Biochemist: This site on a bacterial DinB family protein mixes nonpolar and aromatic side chains with charged ones, spread over helices and a largely basic loop. How does a binder cover the greasy parts while satisfying the polar groups beside them?

The target sequence is: MNNEYLRHTLATINYRFQKSVRNAEDSFGGFSLGKGSRSTNEIIHHMYDVLSATRFFIEREQRKKGTPERLSLTLEIERFIAELKTLDKTLSDKELGIDYSKRLLQGPFSDILTHIGQISMLQRLNDGPIEREDFSSVDIKTGVL

The starting minibinder, 67 residues long, is: MTLREKVVELVADRAGFTPEELLNIVTEEELDRAIERLKAQGITPENVKKMSHDQEMPILFMIYLRW

Backbone model:
Amino acid sequence: MNNEYLRHTLATINYRFQKSVRNAEDSFGGFSLGKGSRSTNEIIHHMYDVLSATRFFIEREQRKKGTPERLSLTLEIERFIAELKTLDKTLSDKELGIDYSKRLLQGPFSDILTHIGQISMLQRLNDGPIEREDFSSVDIKTGVL
Amino acid sequence: MTLREKVVELVADRAGFTPEELLNIVTEEELDRAIERLKAQGITPENVKKMSHDQEMPILFMIYLRW
Repeated sequence: MNNEYLRHTLATINYRFQKSVRNAEDSFGGFSLGKGSRSTNEIIHHMYDVLSATRFFIEREQRKKGTPERLSLTLEIERFIAELKTLDKTLSDKELGIDYSKRLLQGPFSDILTHIGQISMLQRLNDGPIEREDFSSVDIKTGVL
Repeated sequence: MTLREKVVELVADRAGFTPEELLNIVTEEELDRAIERLKAQGITPENVKKMSHDQEMPILFMIYLRW
């Protein structure tokens, strides 16, 4: 199976992300802590921009000029999840070398995982607590997004 | 064109920026280091469009993975 480890990482990102935004209302999109930190919408928009750029770079395609459109929280969430599925398909169809795979982990995937942690913290600070879970015990399956 | 100029044009085009926008995002020091790395890998103005993914990826992500 092409890129099994990377694709399992995408399934892991998807699982953690969906939990981090569970039960969020659109008003959570504007929530922020100030002091130059991003709001929830700005974080998810950035995560999409990174993920989309990653896919286009892997495919060696040119991105559209300009920054992606800013959307409501619900639509930002949907767009990010859709991009995860698209990237998973790209990785199933292409073989990447180990050095390239290390770059994806080091760069965009680590960036996205860090931001998921920020979203989870913002949820708690906005009175939307997320139940605790041992993520290492979850049965996450490659290709199930 | 120099390797630097071609790299700036290629990366900006791939990412959807103008060269000016790219140069306002990355520092000269970051760009200089990236160009020296490419030169050490045998990249020239004549072959820069044929870079491998491994060679191209770090330069493209200079734009996005900034805290």

Structural biologist: We can compare each candidate with its parent, the best design up to that point. All the structures and binding outcomes here are computed predictions, not measurements.

Biochemist: What does F17K do, in the loop after the binder's first helix?

Structural biologist: Predicted affinity increases, and this candidate becomes the parent. Phe17 has no stable target contact, and Lys17 only grazes target Thr67, while binder Asp13 loses a backbone hydrogen bond to target Gln62. The contacts don't explain the gain.

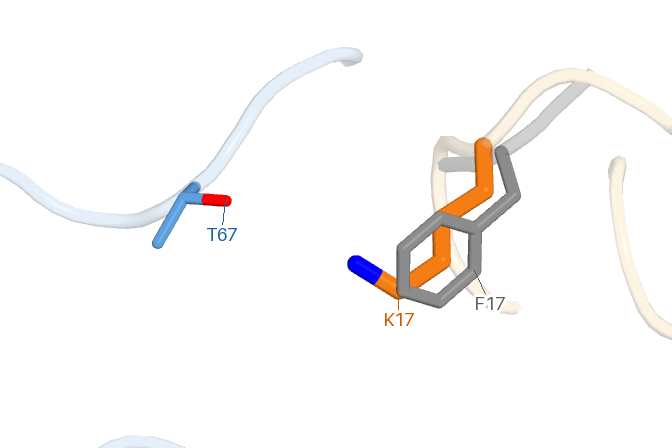
F17K beside target Thr67, with the old side chain gray, the new one orange and the target blue. Only one of the repeated predictions is pictured each time, with dashes for its possible hydrogen bonds; the text counts only contacts that most of the models share.

Biochemist: And G16D, next door?

Structural biologist: Predicted affinity is lower, so Gly16 stays. Asp16 still hydrogen-bonds to the target's Gly66 backbone, and adds contact with Lys65 and a salt bridge to Arg63. However, the backbone bond between binder Arg14 and target Arg63 disappears. Glycine's flexibility may let those backbones pair.

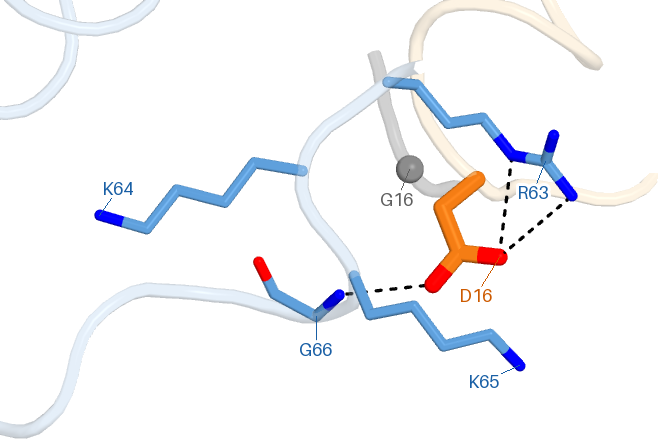
G16D with target Arg63, Lys65 and Gly66.

Biochemist: What about L60Y, in the binder's fourth helix?

Structural biologist: Predicted affinity is far higher, and Tyr60 is carried forward. Leucine rests against target Phe57; tyrosine keeps that contact, reaches target Ala53 and hydrogen-bonds to its backbone. Binder Arg14, His53 and Glu56 also close around Phe57, as Phe61 and Tyr64 leave it. A ring tipped with a hydroxyl probably suits this nonpolar patch with accessible backbone.

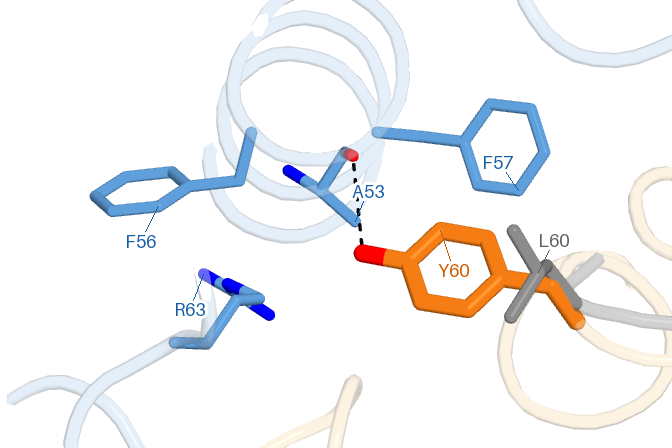
L60Y with target Ala53 and Phe57.

Biochemist: How does R14M fare, in the first helix?

Structural biologist: It lowers predicted affinity. Methionine keeps contact with target Phe57 and removes a positive charge near target Arg60, which sounds helpful. But the binder shifts, and its backbone bond to target Arg63 passes from position 14 to Asp13. Arginine may favor the parent's alignment along this loop.

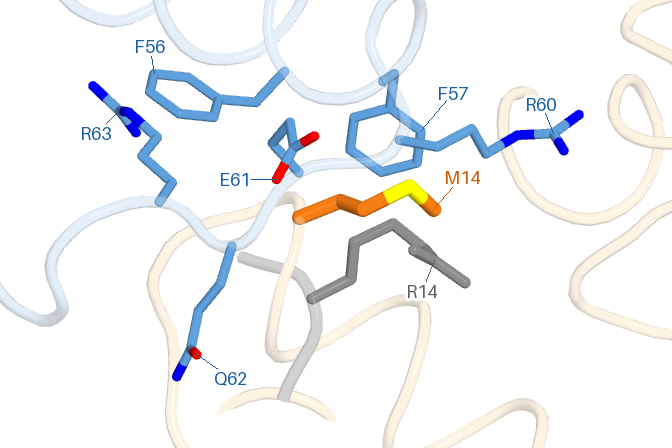
R14M with target Phe57, Arg60 and Arg63.

Biochemist: Back on the fourth helix, what follows from Y64H?

Structural biologist: Predicted affinity decreases. Like tyrosine, histidine touches target Ala53 and hydrogen-bonds to target Arg63, but it no longer meets target Asp49. The smaller ring seems to cover too little of that helix.

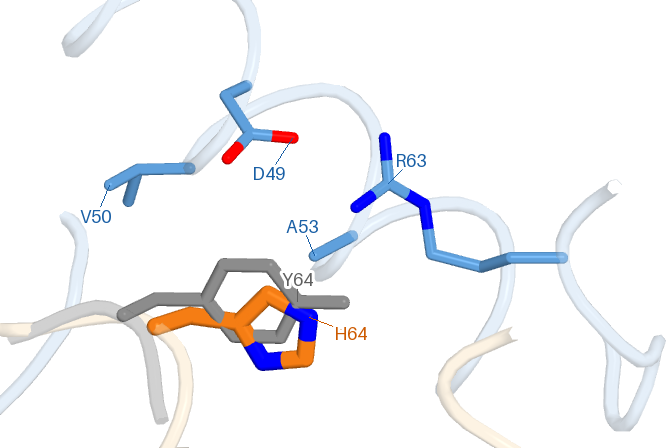
Y64H with target Asp49, Ala53 and Arg63.

Biochemist: And a different substitution at binder position 14, R14V?

Structural biologist: Predicted affinity decreases sharply. Valine makes no lasting target contact, giving up arginine's contact with Phe57 and its backbone bond to Arg63. Methionine still reaches Phe57 and costs less, so side-chain length probably matters here.

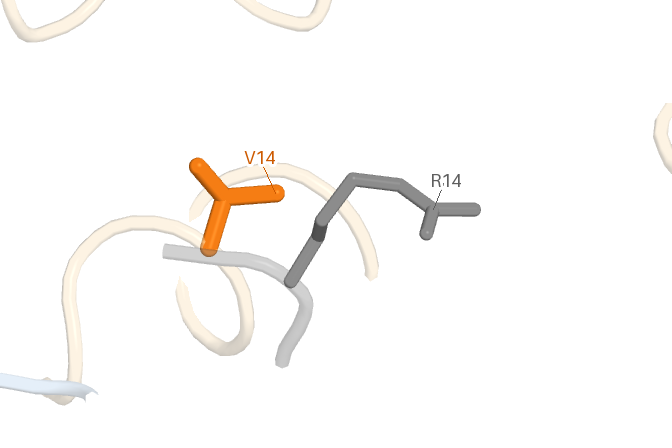
R14V, with the old binder overlaid on the new pose and no target residue near enough to draw.

Biochemist: What happens with F61Y and Y64W together in the fourth helix?

Structural biologist: Predicted affinity is much lower. Binder Phe61 lies against target Thr54 and Pro108, whereas Tyr61 only brushes Arg103. Trp64 leaves the tyrosine's target partners, Asp49, Ala53 and Arg63, for Gly107 and Pro108, and the binder moves. The extra bulk may not fit, though neither substitution can be blamed alone.

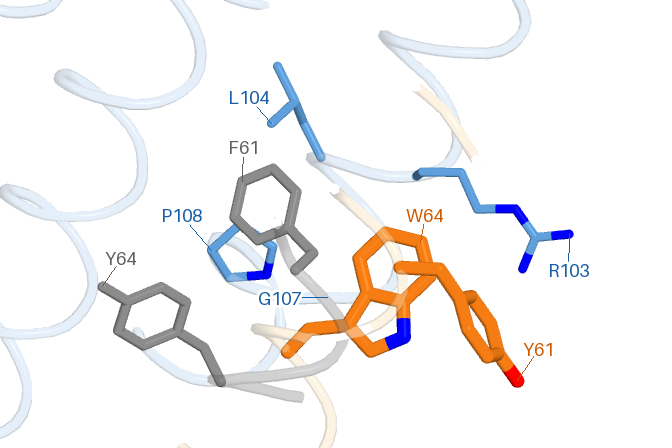
F61Y and Y64W with target Arg103, Gly107 and Pro108, the old binder overlaid on the new pose.

Biochemist: How about L65K, in the binder's tail?

Structural biologist: This candidate has lower predicted affinity. Leu65 nestles among target Val50, Gly107, Pro108 and Asp111; lysine finds no regular partner, and the binder repositions. Despite the nearby aspartate, burying a charge in this mostly nonpolar spot is probably too costly.

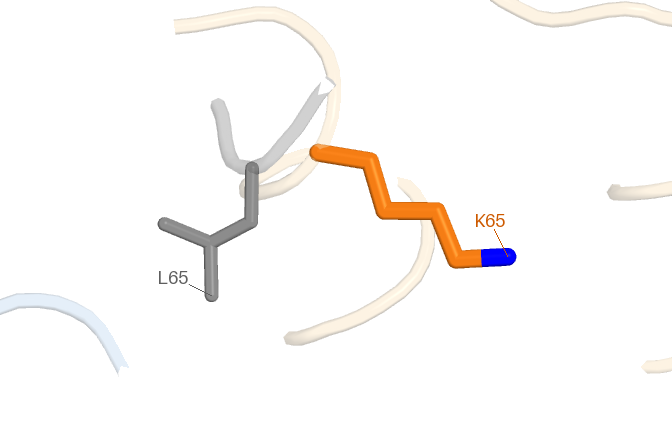
L65K, with the old binder superimposed on the new pose and no target residue within drawing range.

Biochemist: What does H53D do, early in the fourth helix?

Structural biologist: Predicted affinity increases, making this the new parent. Aspartate preserves histidine's contacts with target Phe57 and Tyr100, and replaces its hydrogen bond to target Arg60 with a salt bridge. Charge pairing plausibly helps, as may a new hydrogen bond from binder Arg14 to the Phe57 backbone.

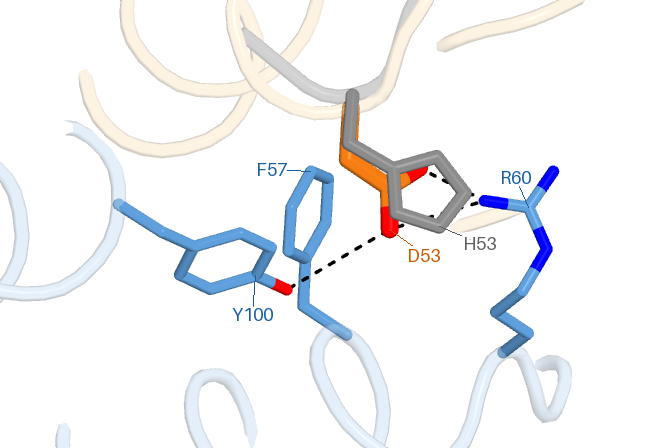
H53D with target Phe57, Arg60 and Tyr100.

Biochemist: And A15L in the first helix, combined with R66M in the tail?

Structural biologist: Predicted affinity is far lower. In the parent, Ala15 and Arg66 only skim target Arg63 and Arg38, respectively. The candidate cannot be placed reliably on the target, so there are no new contacts to interpret and no way to divide the responsibility.

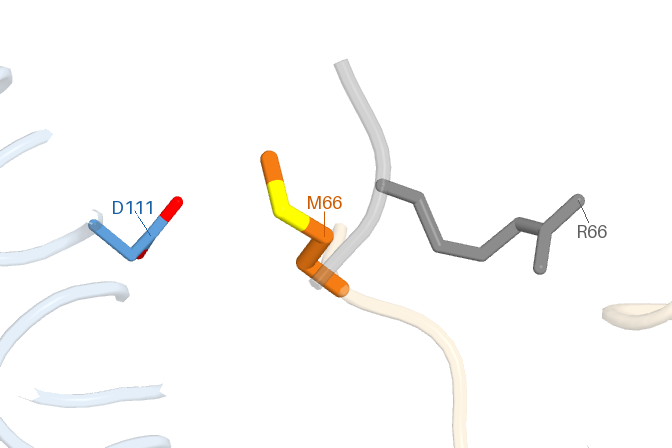
R66M near target Asp111, with the candidate overlaid on the parent's pose.

Biochemist: What comes of D53Y with M57Y, a helical turn apart?

Structural biologist: Predicted affinity is higher, and both tyrosines join the parent. Tyr53 gives up the salt bridge to target Arg60, but stays against target Phe57 and Tyr100 and hydrogen-bonds to the latter's backbone. Binder Met57 touches target Phe57, Tyr100, Arg103 and Leu104; Tyr57 retains Phe57 and Arg103 and bonds to the backbones of Arg103 and Gly107. Binder Asp54 and Glu56 also gain salt bridges to target Arg103 and Arg60, respectively. These polar links may explain the gain, which belongs to the pair.

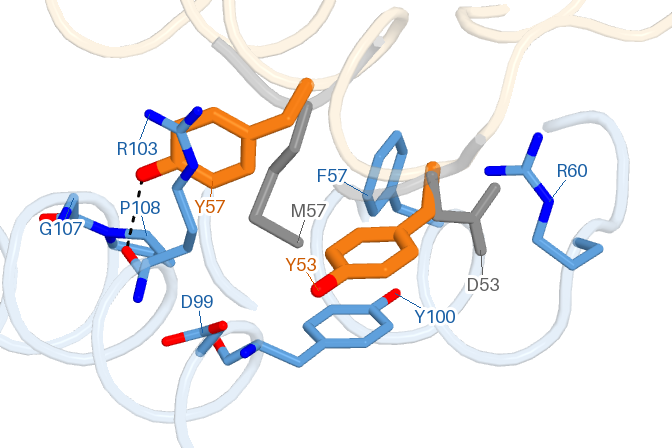
D53Y and M57Y with target Phe57, Arg60, Tyr100, Arg103 and Gly107.

Biochemist: What about A15V by itself?

Structural biologist: Predicted affinity is essentially unchanged, and the parent keeps Ala15. Either side chain makes only glancing contact with target Arg63, so valine's added bulk appears to offer little.

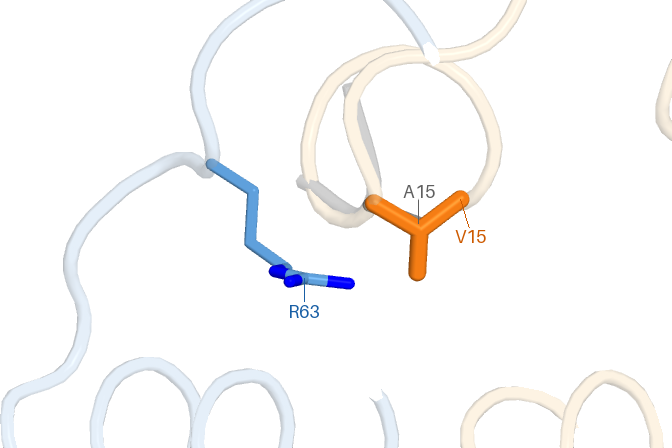
A15V beside target Arg63.

Biochemist: How does Y57S compare with the parent?

Structural biologist: There is a large decrease in predicted affinity. Serine touches target Phe57 and Tyr100 but lacks tyrosine's bonds to the Arg103 and Gly107 backbones. Binder Tyr53 also loses its bond to target Tyr100. A hydroxyl apparently needs the long ring to deliver it to the right place.

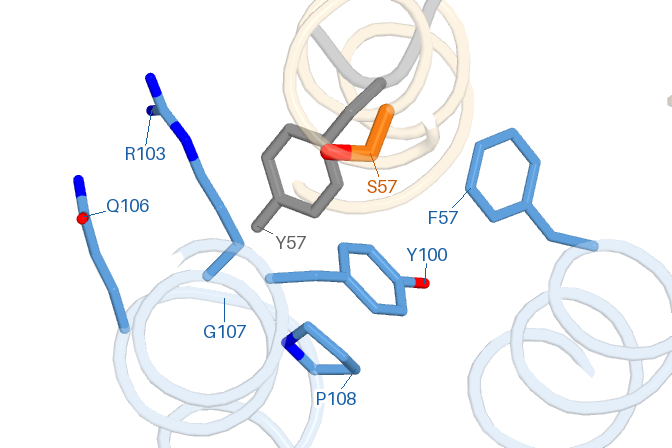
Y57S with target Phe57, Tyr100, Arg103 and Gly107.

Biochemist: And Y53H together with Y60L?

Structural biologist: Predicted affinity decreases greatly. His53 hydrogen-bonds to the target backbone at Phe57 and Ile58 instead of Tyr100. Leu60 keeps target Phe57 but loses both the packing and the hydrogen bond at Ala53. The earlier L60Y result suggests that position 60 contributes, although this pair doesn't separate the effects.

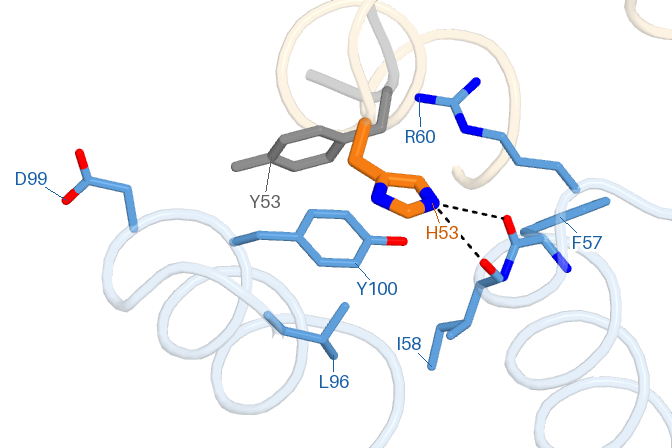
Y53H with target Phe57, Ile58, Arg60 and Tyr100.

Biochemist: What is the effect of F61Q with L65S?

Structural biologist: The pair gives much lower predicted affinity. Gln61 hydrogen-bonds to target Arg103 in place of phenylalanine's contacts with Thr54, Phe57 and Pro108. Ser65 holds none of leucine's patch around target Val50 and Pro108, and the binder settles differently. Lost nonpolar coverage is the likely cause.

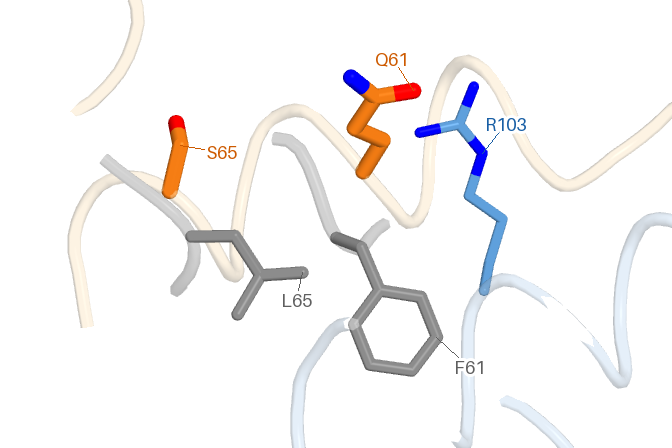
F61Q and L65S with target Arg103, the old binder overlaid on the new pose.

Biochemist: And Y64K with W67N, toward the binder's C terminus?

Structural biologist: Predicted affinity decreases steeply. Lys64 keeps none of tyrosine's contacts with target Asp49, Ala53 and Arg63. Binder Trp67 lies against target Thr114 and His115, whereas Asn67 merely grazes Arg38, His46 and His115. The binder is displaced, perhaps because the two rings together steady this end.

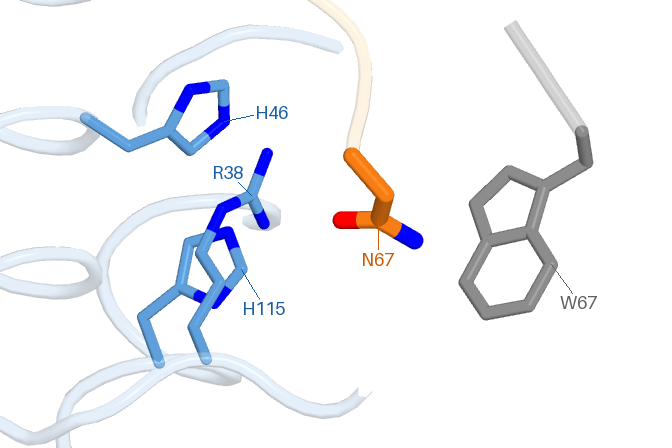
W67N with target Arg38, His46 and His115, the old binder overlaid on the new pose.

Biochemist: Which design ranks best overall?

Structural biologist: The one carrying F17K, H53Y, M57Y and L60Y relative to the start. Its predicted affinity is far higher than the starting design's, and its interface is modelled with confidence.

Its sequence is: MTLREKVVELVADRAGKTPEELLNIVTEEELDRAIERLKAQGITPENVKKMSYDQEYPIYFMIYLRW

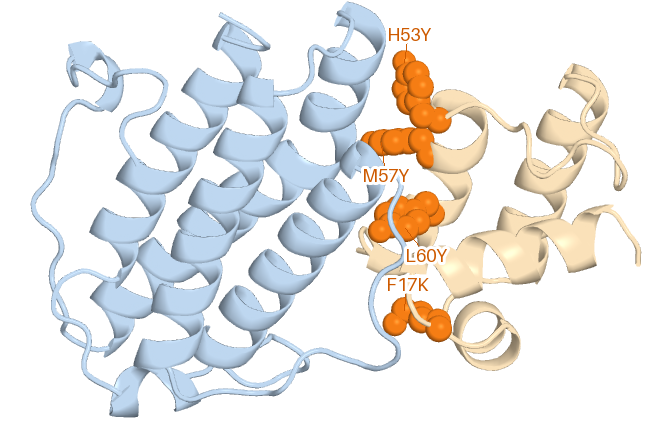
The whole final complex, with the target pale blue, the binder pale orange and the side chains that differ from the start as orange spheres.

Biochemist: So what does this target want from a binder?

Structural biologist: The predictions favor an aromatic face on the fourth helix, gathered around target Phe57. Tyrosines at binder positions 53, 57 and 60 combine packing with hydrogen bonds to the target backbone, with the clearest evidence at 57 and 60. Beside them, binder Asp54 and Glu56 pair with target arginines, though neither is varied here.

Farther along, the favored binder has Phe61 and Leu65 against the patch around target Pro108, Tyr64 spanning target Asp49 and Ala53, and Trp67 on target Thr114 and His115. Support for Phe61 and Trp67 comes only from paired substitutions. Binder Arg14 and Gly16 hold the target's loop backbone to backbone.

The predictions argue against shorter side chains at binder positions 14, 57 and 64, aspartate at 16, lysine at 65, and enlarging 61 and 64 together. They also suggest that a new salt bridge is worth having only when the surrounding packing and backbone bonds survive.